# A nanobody against an ACT domain-containing protein from Maricaulaceae

The target, an ACT domain-containing protein from Maricaulaceae: MHNIRIQLAEREGALVRLLSNIERRGFIIESLDKTAAQDGVTDIAARITPRGERSLDVLTRQLSRLFDVMDVHTPMPAHMASHAMPPGEPSCRQPQ

The starting nanobody: EVQLVESGGGLVQAGGSLRLSCVASGITLSNIVLAWYRQPPGNERDWVATIFRTFLEYADSVKGRFTVSRDNAKNTLYLQMNSLEPEDTATYYCWDGADDIWGQGTLVTVSS

This is the structural model for those sequences.
């Protein structure tokens, strides 16, 4: 099960196009939260599960190419930023 | 084989109501993205409404007049259309977003 965040342009039909693309790429949408953001951007938080072997990285790249999609990312759990790091040496440059 | 069959279209006077049905076979509708689209004569298909579990969305032009619903026991998607206007004249299609499958469409004509 994966969490993804999508910044979606506020256009008619944008949500149905997003959700159908996730499903057609072989992911089950387990839950969905939609929050309207200022400046015509909608924040979508989804929990998804692949049907069999599907790459989350491939999906996120494919979603990023959709006309309505402004950004796609997977939130990094806070504890992963300090995984195997010594105390006092924070490193948050990129997710693992 | 997945099939979607729309029905309930017809000629109706402005201000009237119709309920469209979309009966599915070969797939269970309960947990997939479903939508109604419409194609006015000579124009492209326009999105009308979406249902996913309990999430509902509507095009601005139909908000407050149209209601999408699903009866899981009958494997049927509905579109209740109230306060119809001549600009609602179109062929209405149901769509299975998970499989990218369309029904054959049902014609709705609204006379003034």
């Amino acid at each position: 099960m994966h969490n993804i965040r999508i910044q979606l342009a506020e256009r008619e039909g944008a949500l149905v196009r997003l959700l159908s693309n996730i499903e057609r790429r072989g992911f089950i949408i387990e839950s969905l939260d939609k929050t309207a953001a200022q400046d015509g951007v909608t924040d979508i938080a989804a929990r998804i599960t692949p049907r069999g072997e599907r790459s989350l990285d491939v999906l996120t790249r494919q979603l990023s190419r959709l006309f309505d999609v402004m950004d796609v990312h997977t939130p990094m759990p806070a504890h992963m930023a300090s995984h195997a790091m010594p105390p006092g040496e924070p490193s948050c440059r990129q997710p693992q | 084989e997945v099939q979607l069959v729309e029905s309930g279209g017809g000629l109706v006077q402005a201000g009237g109501s119709l309920r469209l049905s979309c009966v599915a076979s070969g797939i269970t509708l309960s947990n997939i993205v479903l939508a109604w689209y419409r194609q006015p004569p000579g124009n492209e298909r326009d999105w009308v409404a979406t249902i996913f579990r309990t999430f509902l969305e509507y095009a601005d032009s139909v908000k407050g007049r149209f209601t999408v619903s699903r009866d899981n026991a009958k494997n049927t998607l509905y579109l209740q259309m109230n306060s119809l206007e001549p600009e609602d004249t179109a062929t209405y299609y149901c769509w299975d977003g998970a499989d990218d499958i369309w029904g054959q469409g049902t014609l709705v004509t609204v006379s003034s």

Residues are numbered sequentially along each chain, not by an antibody scheme. The site on the target combines a helical surface (L15, V16, L19, S20, E23, R24), strand residues (I28, I29, E30, L32, K34) and the loop residues E12 and G13.

At the start, the binder's CDR2 reaches the strands through F52, R53, F55 and E57. V33 in CDR1, T50 in CDR2, and W95, A98 and D100 in CDR3 lie against the helical surface, while framework residues W47 and D60 meet the loop. Each round alters the current lead, the best design so far, and is judged against it. Every structure, and every gain, loss or tie, is a computational estimate rather than a measurement.

## CDR2 position 52 and CDR3 position 100

Round 1 combines F52->V with D100->S, and the design ranks better. The phenylalanine rests on the target's I29 and L32, whereas the smaller valine keeps only I29. Serine gives up the aspartate's salt bridge to target R24. Meanwhile, binder R53 gains a salt bridge with target E30, and the backbone of binder A98 hydrogen-bonds to target E23. The smaller side chains may let the loops settle differently, though this round cannot separate their effects. The variant becomes the current lead.

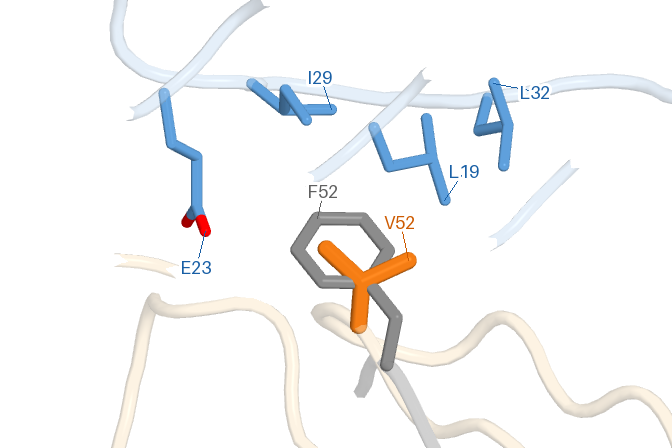
F52->V near target L19, E23, I29 and L32, with the old side chain in gray, the new one in orange and target residues in blue. Throughout, dashed lines are the polar contacts of just the one model drawn; the text goes by what most predictions agree on, which may be fewer bonds.

Round 2 makes V52->N and S100->D, and is predicted to bind far worse. No reliable complex emerges, so there are no new contacts to read. Asparagine puts a polar amide where valine touches the target's hydrophobic I29, which could be costly. Neither change is kept.

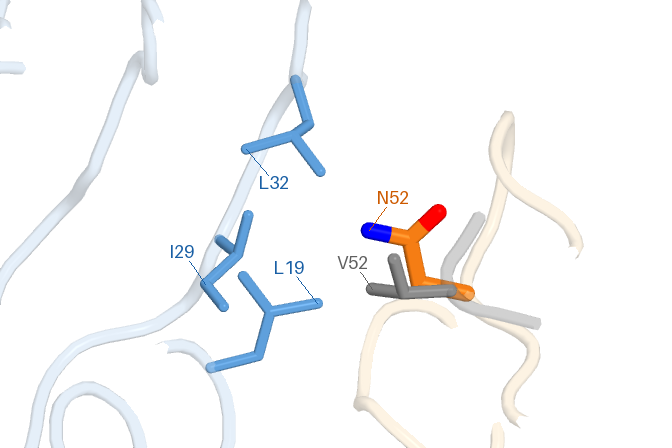
V52->N beside target L19, I29 and L32.

In round 3, S100->D alone is predicted to be helpful. Serine only grazes target R24, while aspartate lies against it and restores the salt bridge, apparently outweighing the loss of the A98 hydrogen bond. The result also points to asparagine as the problem in round 2. The new lead differs from the start only by F52->V, so that change is favorable in its own right.

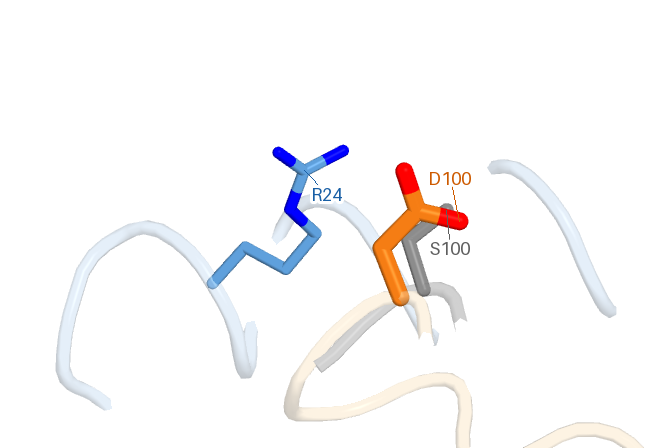
S100->D next to target R24.

## The helical surface and the strands

Round 4 pairs T50->I with G97->L and ranks far worse. Isoleucine retains threonine's contact with target V16 and adds L19. Leucine presses on target S20, but the hydrogen bond from the glycine backbone to that serine disappears. Binder V33 also loses its L19 contact and its hydrogen bond to E23, and binder W95 leaves V16. Despite some new contacts, the added bulk seems to unseat the binder from the helix.

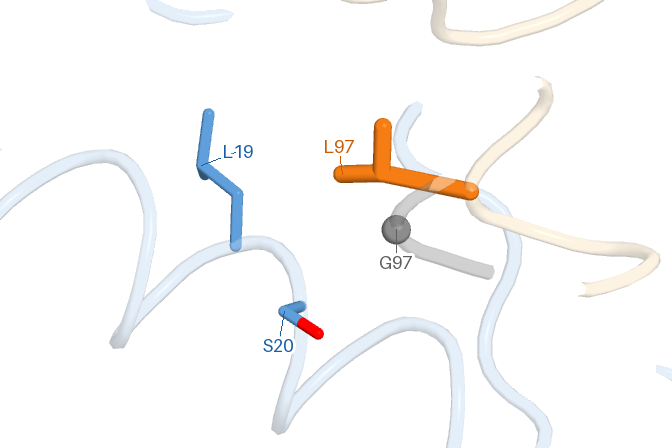
G97->L with target L19 and S20.

Round 5 brings F55->L and E57->D, which together are predicted to diminish binding sharply. In the current lead, F55 spans the target's L15, L32 and K34, and E57 forms a salt bridge with K34. Leucine no longer reaches that lysine, and the shorter aspartate touches L15 without making the bridge. Both holds on K34 are thus gone, as is the bond from binder G97 to target S20.

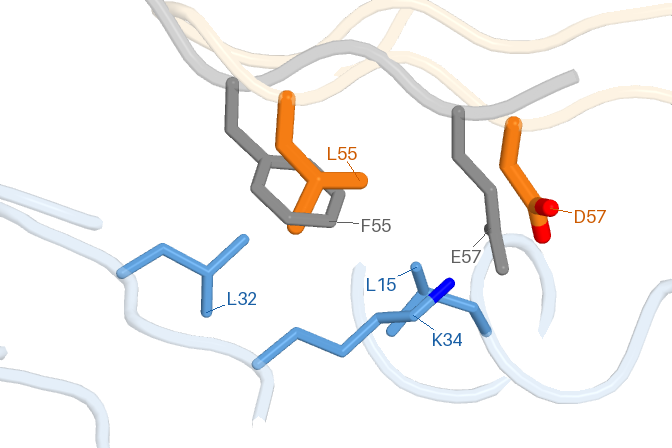
F55->L and E57->D facing target L15, L32 and K34.

Round 6 tries F55->L with D100->S, and this pair also ranks far worse. Leucine again keeps target L15 and L32 but misses K34, and the G97 hydrogen bond again breaks. Serine forfeits the salt bridge to target R24. Since round 3 favors aspartate over serine, the loss cannot be assigned to leucine alone.

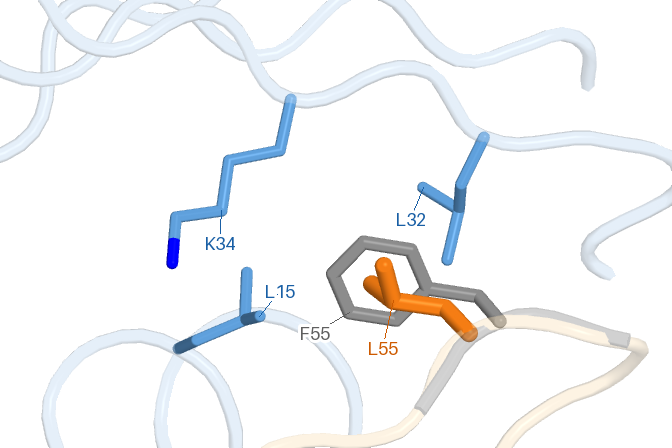
F55->L against target L15, L32 and K34.

With R53->G and F55->L, round 7 is predicted to bind much worse. Arginine hydrogen-bonds to the backbone of target I29 and pairs with E30, whereas glycine makes no lasting contact. Leucine now touches target L32 and K34 but not L15. Across these rounds it never covers the whole patch, which suggests that the broad aromatic ring fits better, although F55->L is never tested alone.

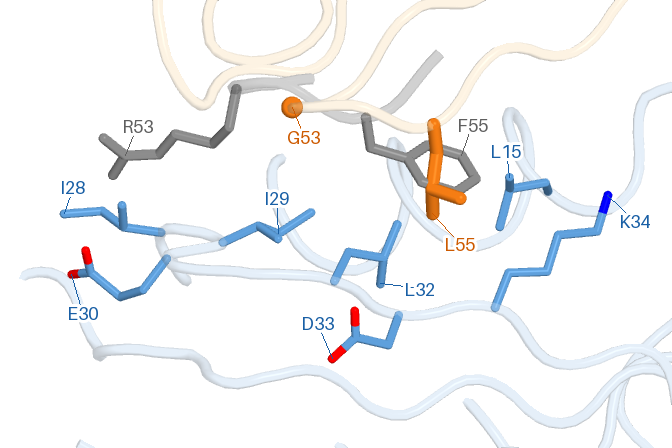
F55->L and R53->G along target L15, I28, I29, E30, L32, D33 and K34.

Round 8, T50->A with R53->P, is predicted to be very harmful, and the binder finds no dependable position on the target. Alanine offers less surface to target V16 than threonine does. Proline cannot replace arginine's bonds to target I29 and E30, and it restricts the CDR2 backbone. Either could contribute, and the round 3 design remains the lead.

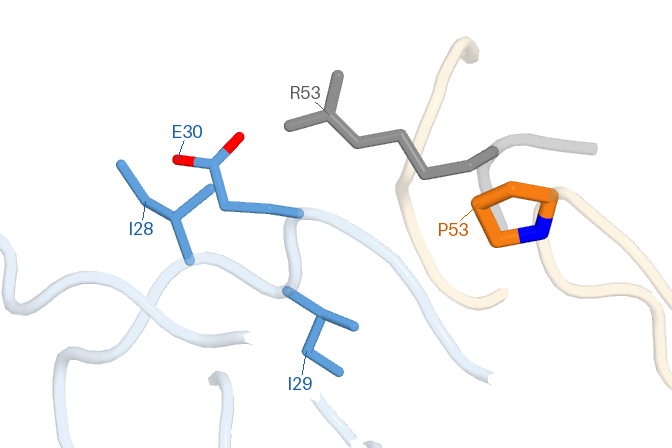
R53->P beside target I28, I29 and E30.

Round 9 introduces V52->L and D100->G, and is predicted to boost binding. Leucine keeps valine's contact with target I29 and extends to L19, linking strand and helix. Binder V33 gains contact with target S20, and binder R53 adds a hydrogen bond to the E30 backbone. Glycine scarcely meets target R24, so the salt bridge that helps in round 3 is dispensable here. Better hydrophobic filling at position 52 is a plausible cause, but glycine's flexibility may matter too. Both changes pass into the current lead.

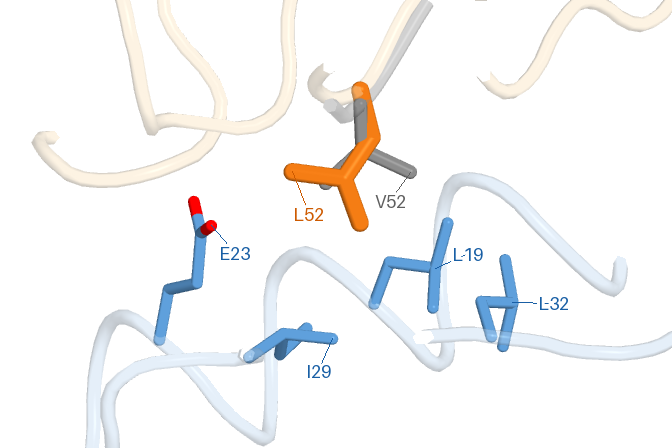
V52->L among target L19, E23, I29 and L32.

## CDR3 and CDR1 along the helix

In round 10, G97->N by itself ranks far worse and yields no trustworthy complex. In the lead, this glycine brings its backbone close enough to hydrogen-bond to target S20. A side chain probably crowds that approach, or disfavors a backbone shape that glycine adopts easily. The same reading fits the leucine of round 4.

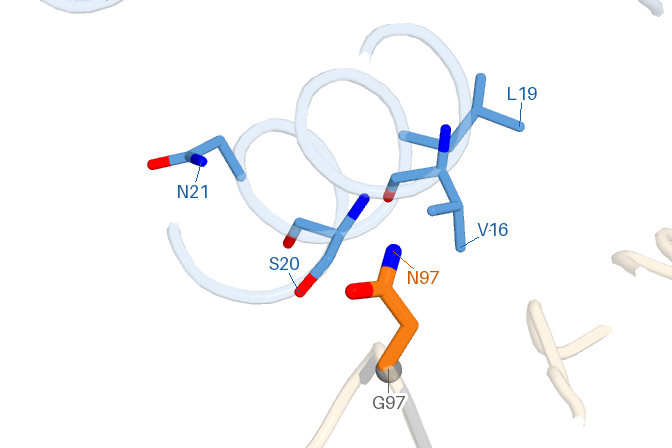
G97->N laid onto the earlier design's pose, near target V16, L19, S20 and N21.

Round 11 joins I32->N to G100->I and is predicted to bind worse. Binder position 32 only brushes target E23, with either side chain. Isoleucine at 100 adds contact with target R24, though it has no charge to complement the arginine. The contacts do not account for the decline, and the lead stands.

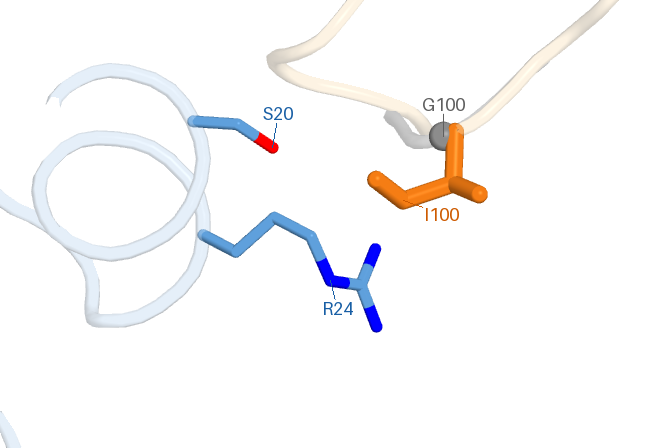
G100->I near target S20 and R24.

Round 12 makes W95->N and G97->Y, a combination predicted to be strongly harmful. No credible binding pose remains. Tryptophan lays a large ring over target V16 and S20, which asparagine cannot match, and tyrosine adds bulk where the glycine backbone meets S20. Both changes plausibly disturb the same stretch of helix.

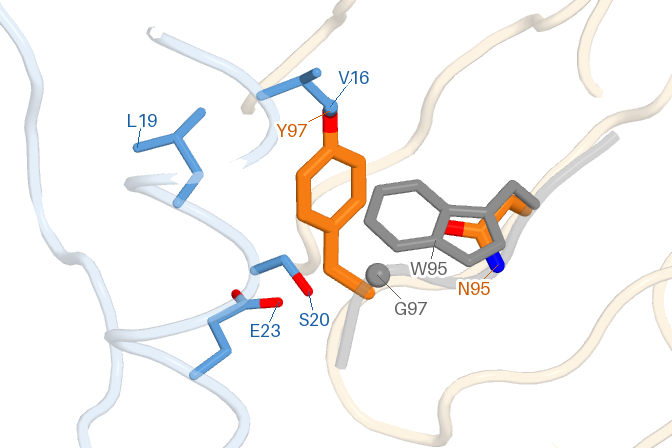
G97->Y and W95->N with target V16, L19, S20 and E23.

In round 13, D99->V with G100->R ranks much worse. The aspartate only skims target R24, and valine has no stable contact at all. The new arginine hydrogen-bonds to target S20 but sits against R24, placing positive charges together just as a nearby negative charge is removed. Repulsion is a likely factor. Binder V33 also loses target S20, and binder A98 loses E23.

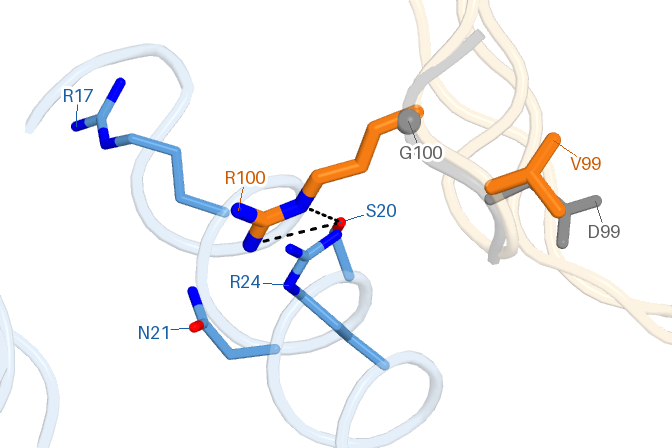
G100->R and D99->V near target R17, S20, N21 and R24.

## Side chains across all three CDRs

Round 14 couples E57->R with W95->I and is predicted to bind far worse, with no well-defined complex. Arginine reverses the charge that pairs with target K34, while isoleucine shrinks the surface covering target V16 and S20. The shares of these two likely costs cannot be separated.

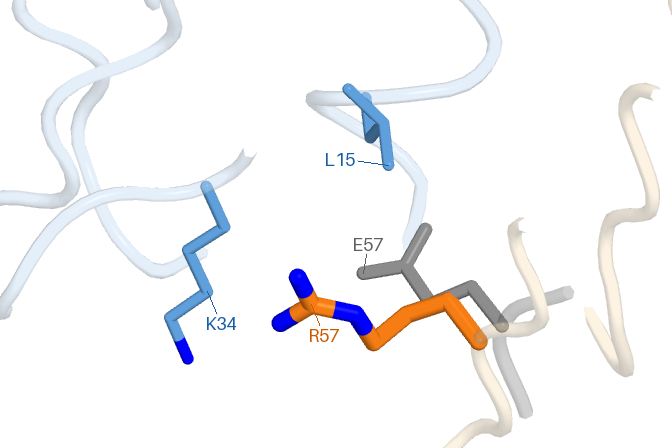
E57->R facing target L15 and K34.

N31->T and G97->P, in round 15, are predicted to diminish binding greatly, again leaving the pose uncertain. Binder N31 has only a marginal contact with target E23. Proline is the likelier culprit, since it stiffens the backbone and removes its amide hydrogen at the position that bonds to target S20.

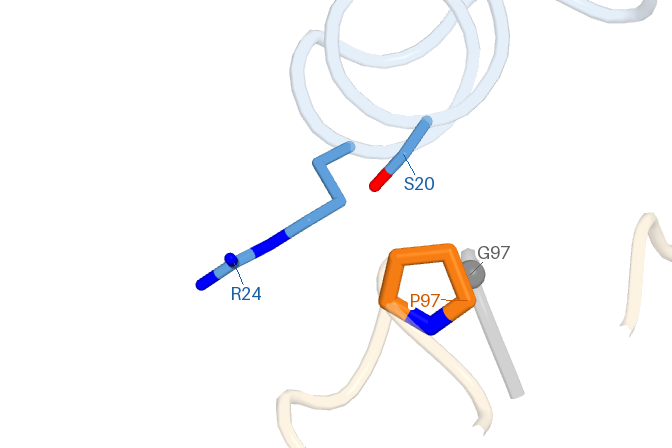
G97->P laid onto the earlier design's pose, near target S20 and R24.

Round 16 tests I32->M alone, and it ranks far worse. Both side chains hardly touch target E23, so the contacts offer no explanation. The isoleucine might support the shape of CDR1 next to binder V33, but that is conjecture.

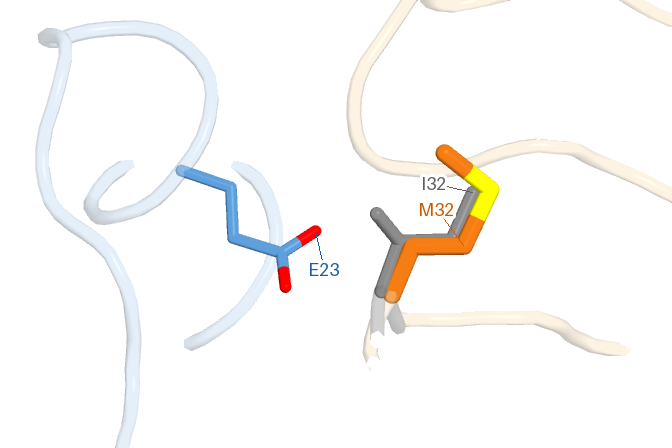
I32->M near target E23.

Round 17 makes F55->I and W95->L, which are predicted to be very harmful together. The binder has no reliable placement. Both replacements are hydrophobic, but each swaps a flat ring for a smaller branched chain, one over target L15, L32 and K34 and the other over V16 and S20. Size and shape appear to matter as well as hydrophobicity.

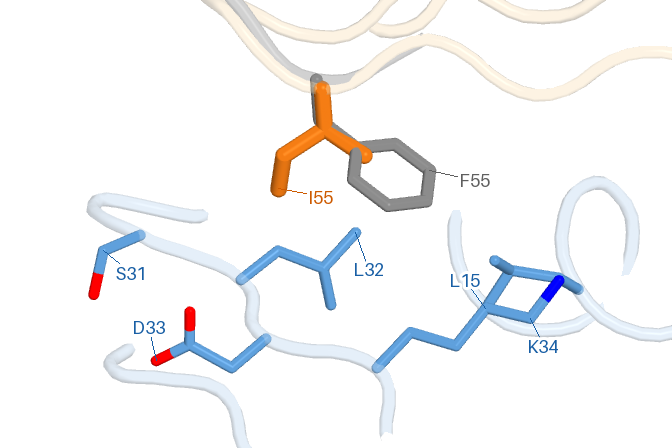
F55->I laid onto the earlier design's pose, near target L15, S31, L32, D33 and K34.

In round 18, R53->H with E57->D is predicted to be harmless, ranking about level with the current lead. Histidine preserves the hydrogen bond to the backbone of target I29 but drops the contacts with E30. Aspartate leaves target L15 yet keeps the K34 salt bridge, which it lacks in round 5, where F55 is also replaced. The retained bonds may be the more important ones. With no gain, the lead is unchanged.

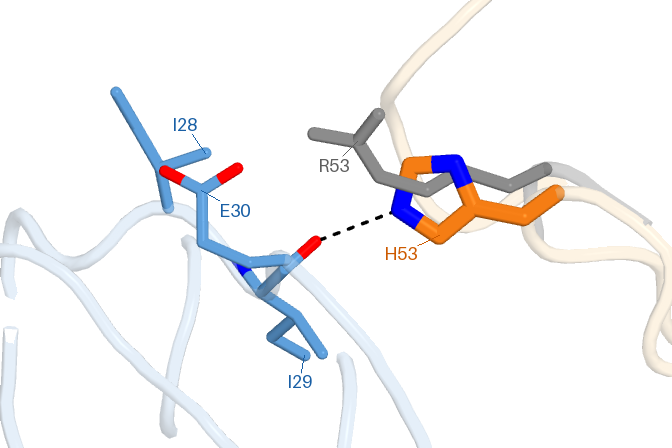
R53->H beside target I28, I29 and E30.

## What the target wants from a binder

The best design is that of round 9. It differs from the start by F52->L and D100->G, ranks far better, and has a confidently predicted interface.

Its sequence: EVQLVESGGGLVQAGGSLRLSCVASGITLSNIVLAWYRQPPGNERDWVATILRTFLEYADSVKGRFTVSRDNAKNTLYLQMNSLEPEDTATYYCWDGADGIWGQGTLVTVSS

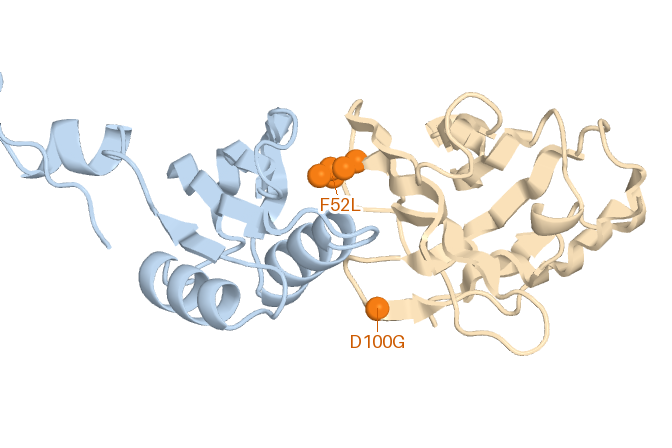
The whole final complex, with the target in pale blue, the binder in pale orange and side chains that differ from the start as orange spheres.

The predictions favor a medium-sized aliphatic side chain at binder position 52, with leucine reaching target L19 and I29. They favor keeping the aromatic F55 over target L15, L32 and K34, and W95 over V16 and S20, although these two are only ever replaced alongside other changes. Position 97 is best left as glycine, its backbone bonded to target S20.

Along the strands, the favored pattern is a hydrogen-bonding side chain at binder 53 for the target's I29 backbone and an acid at 57 for K34. Arginine with glutamate serves, as does histidine with aspartate. At binder 100, aspartate outranks serine opposite target R24, yet glycine suffices in the design with L52. Binder V33, W47, D60 and A98 complete the interface but are untested.

The predictions argue against asparagine at 52, any of the tested side chains at 97, and methionine at 32 despite that position's slight contact. With less certainty, because the changes come in pairs, they also discourage replacing T50, putting glycine or proline at 53, and placing positive charge opposite the target's R24 or K34.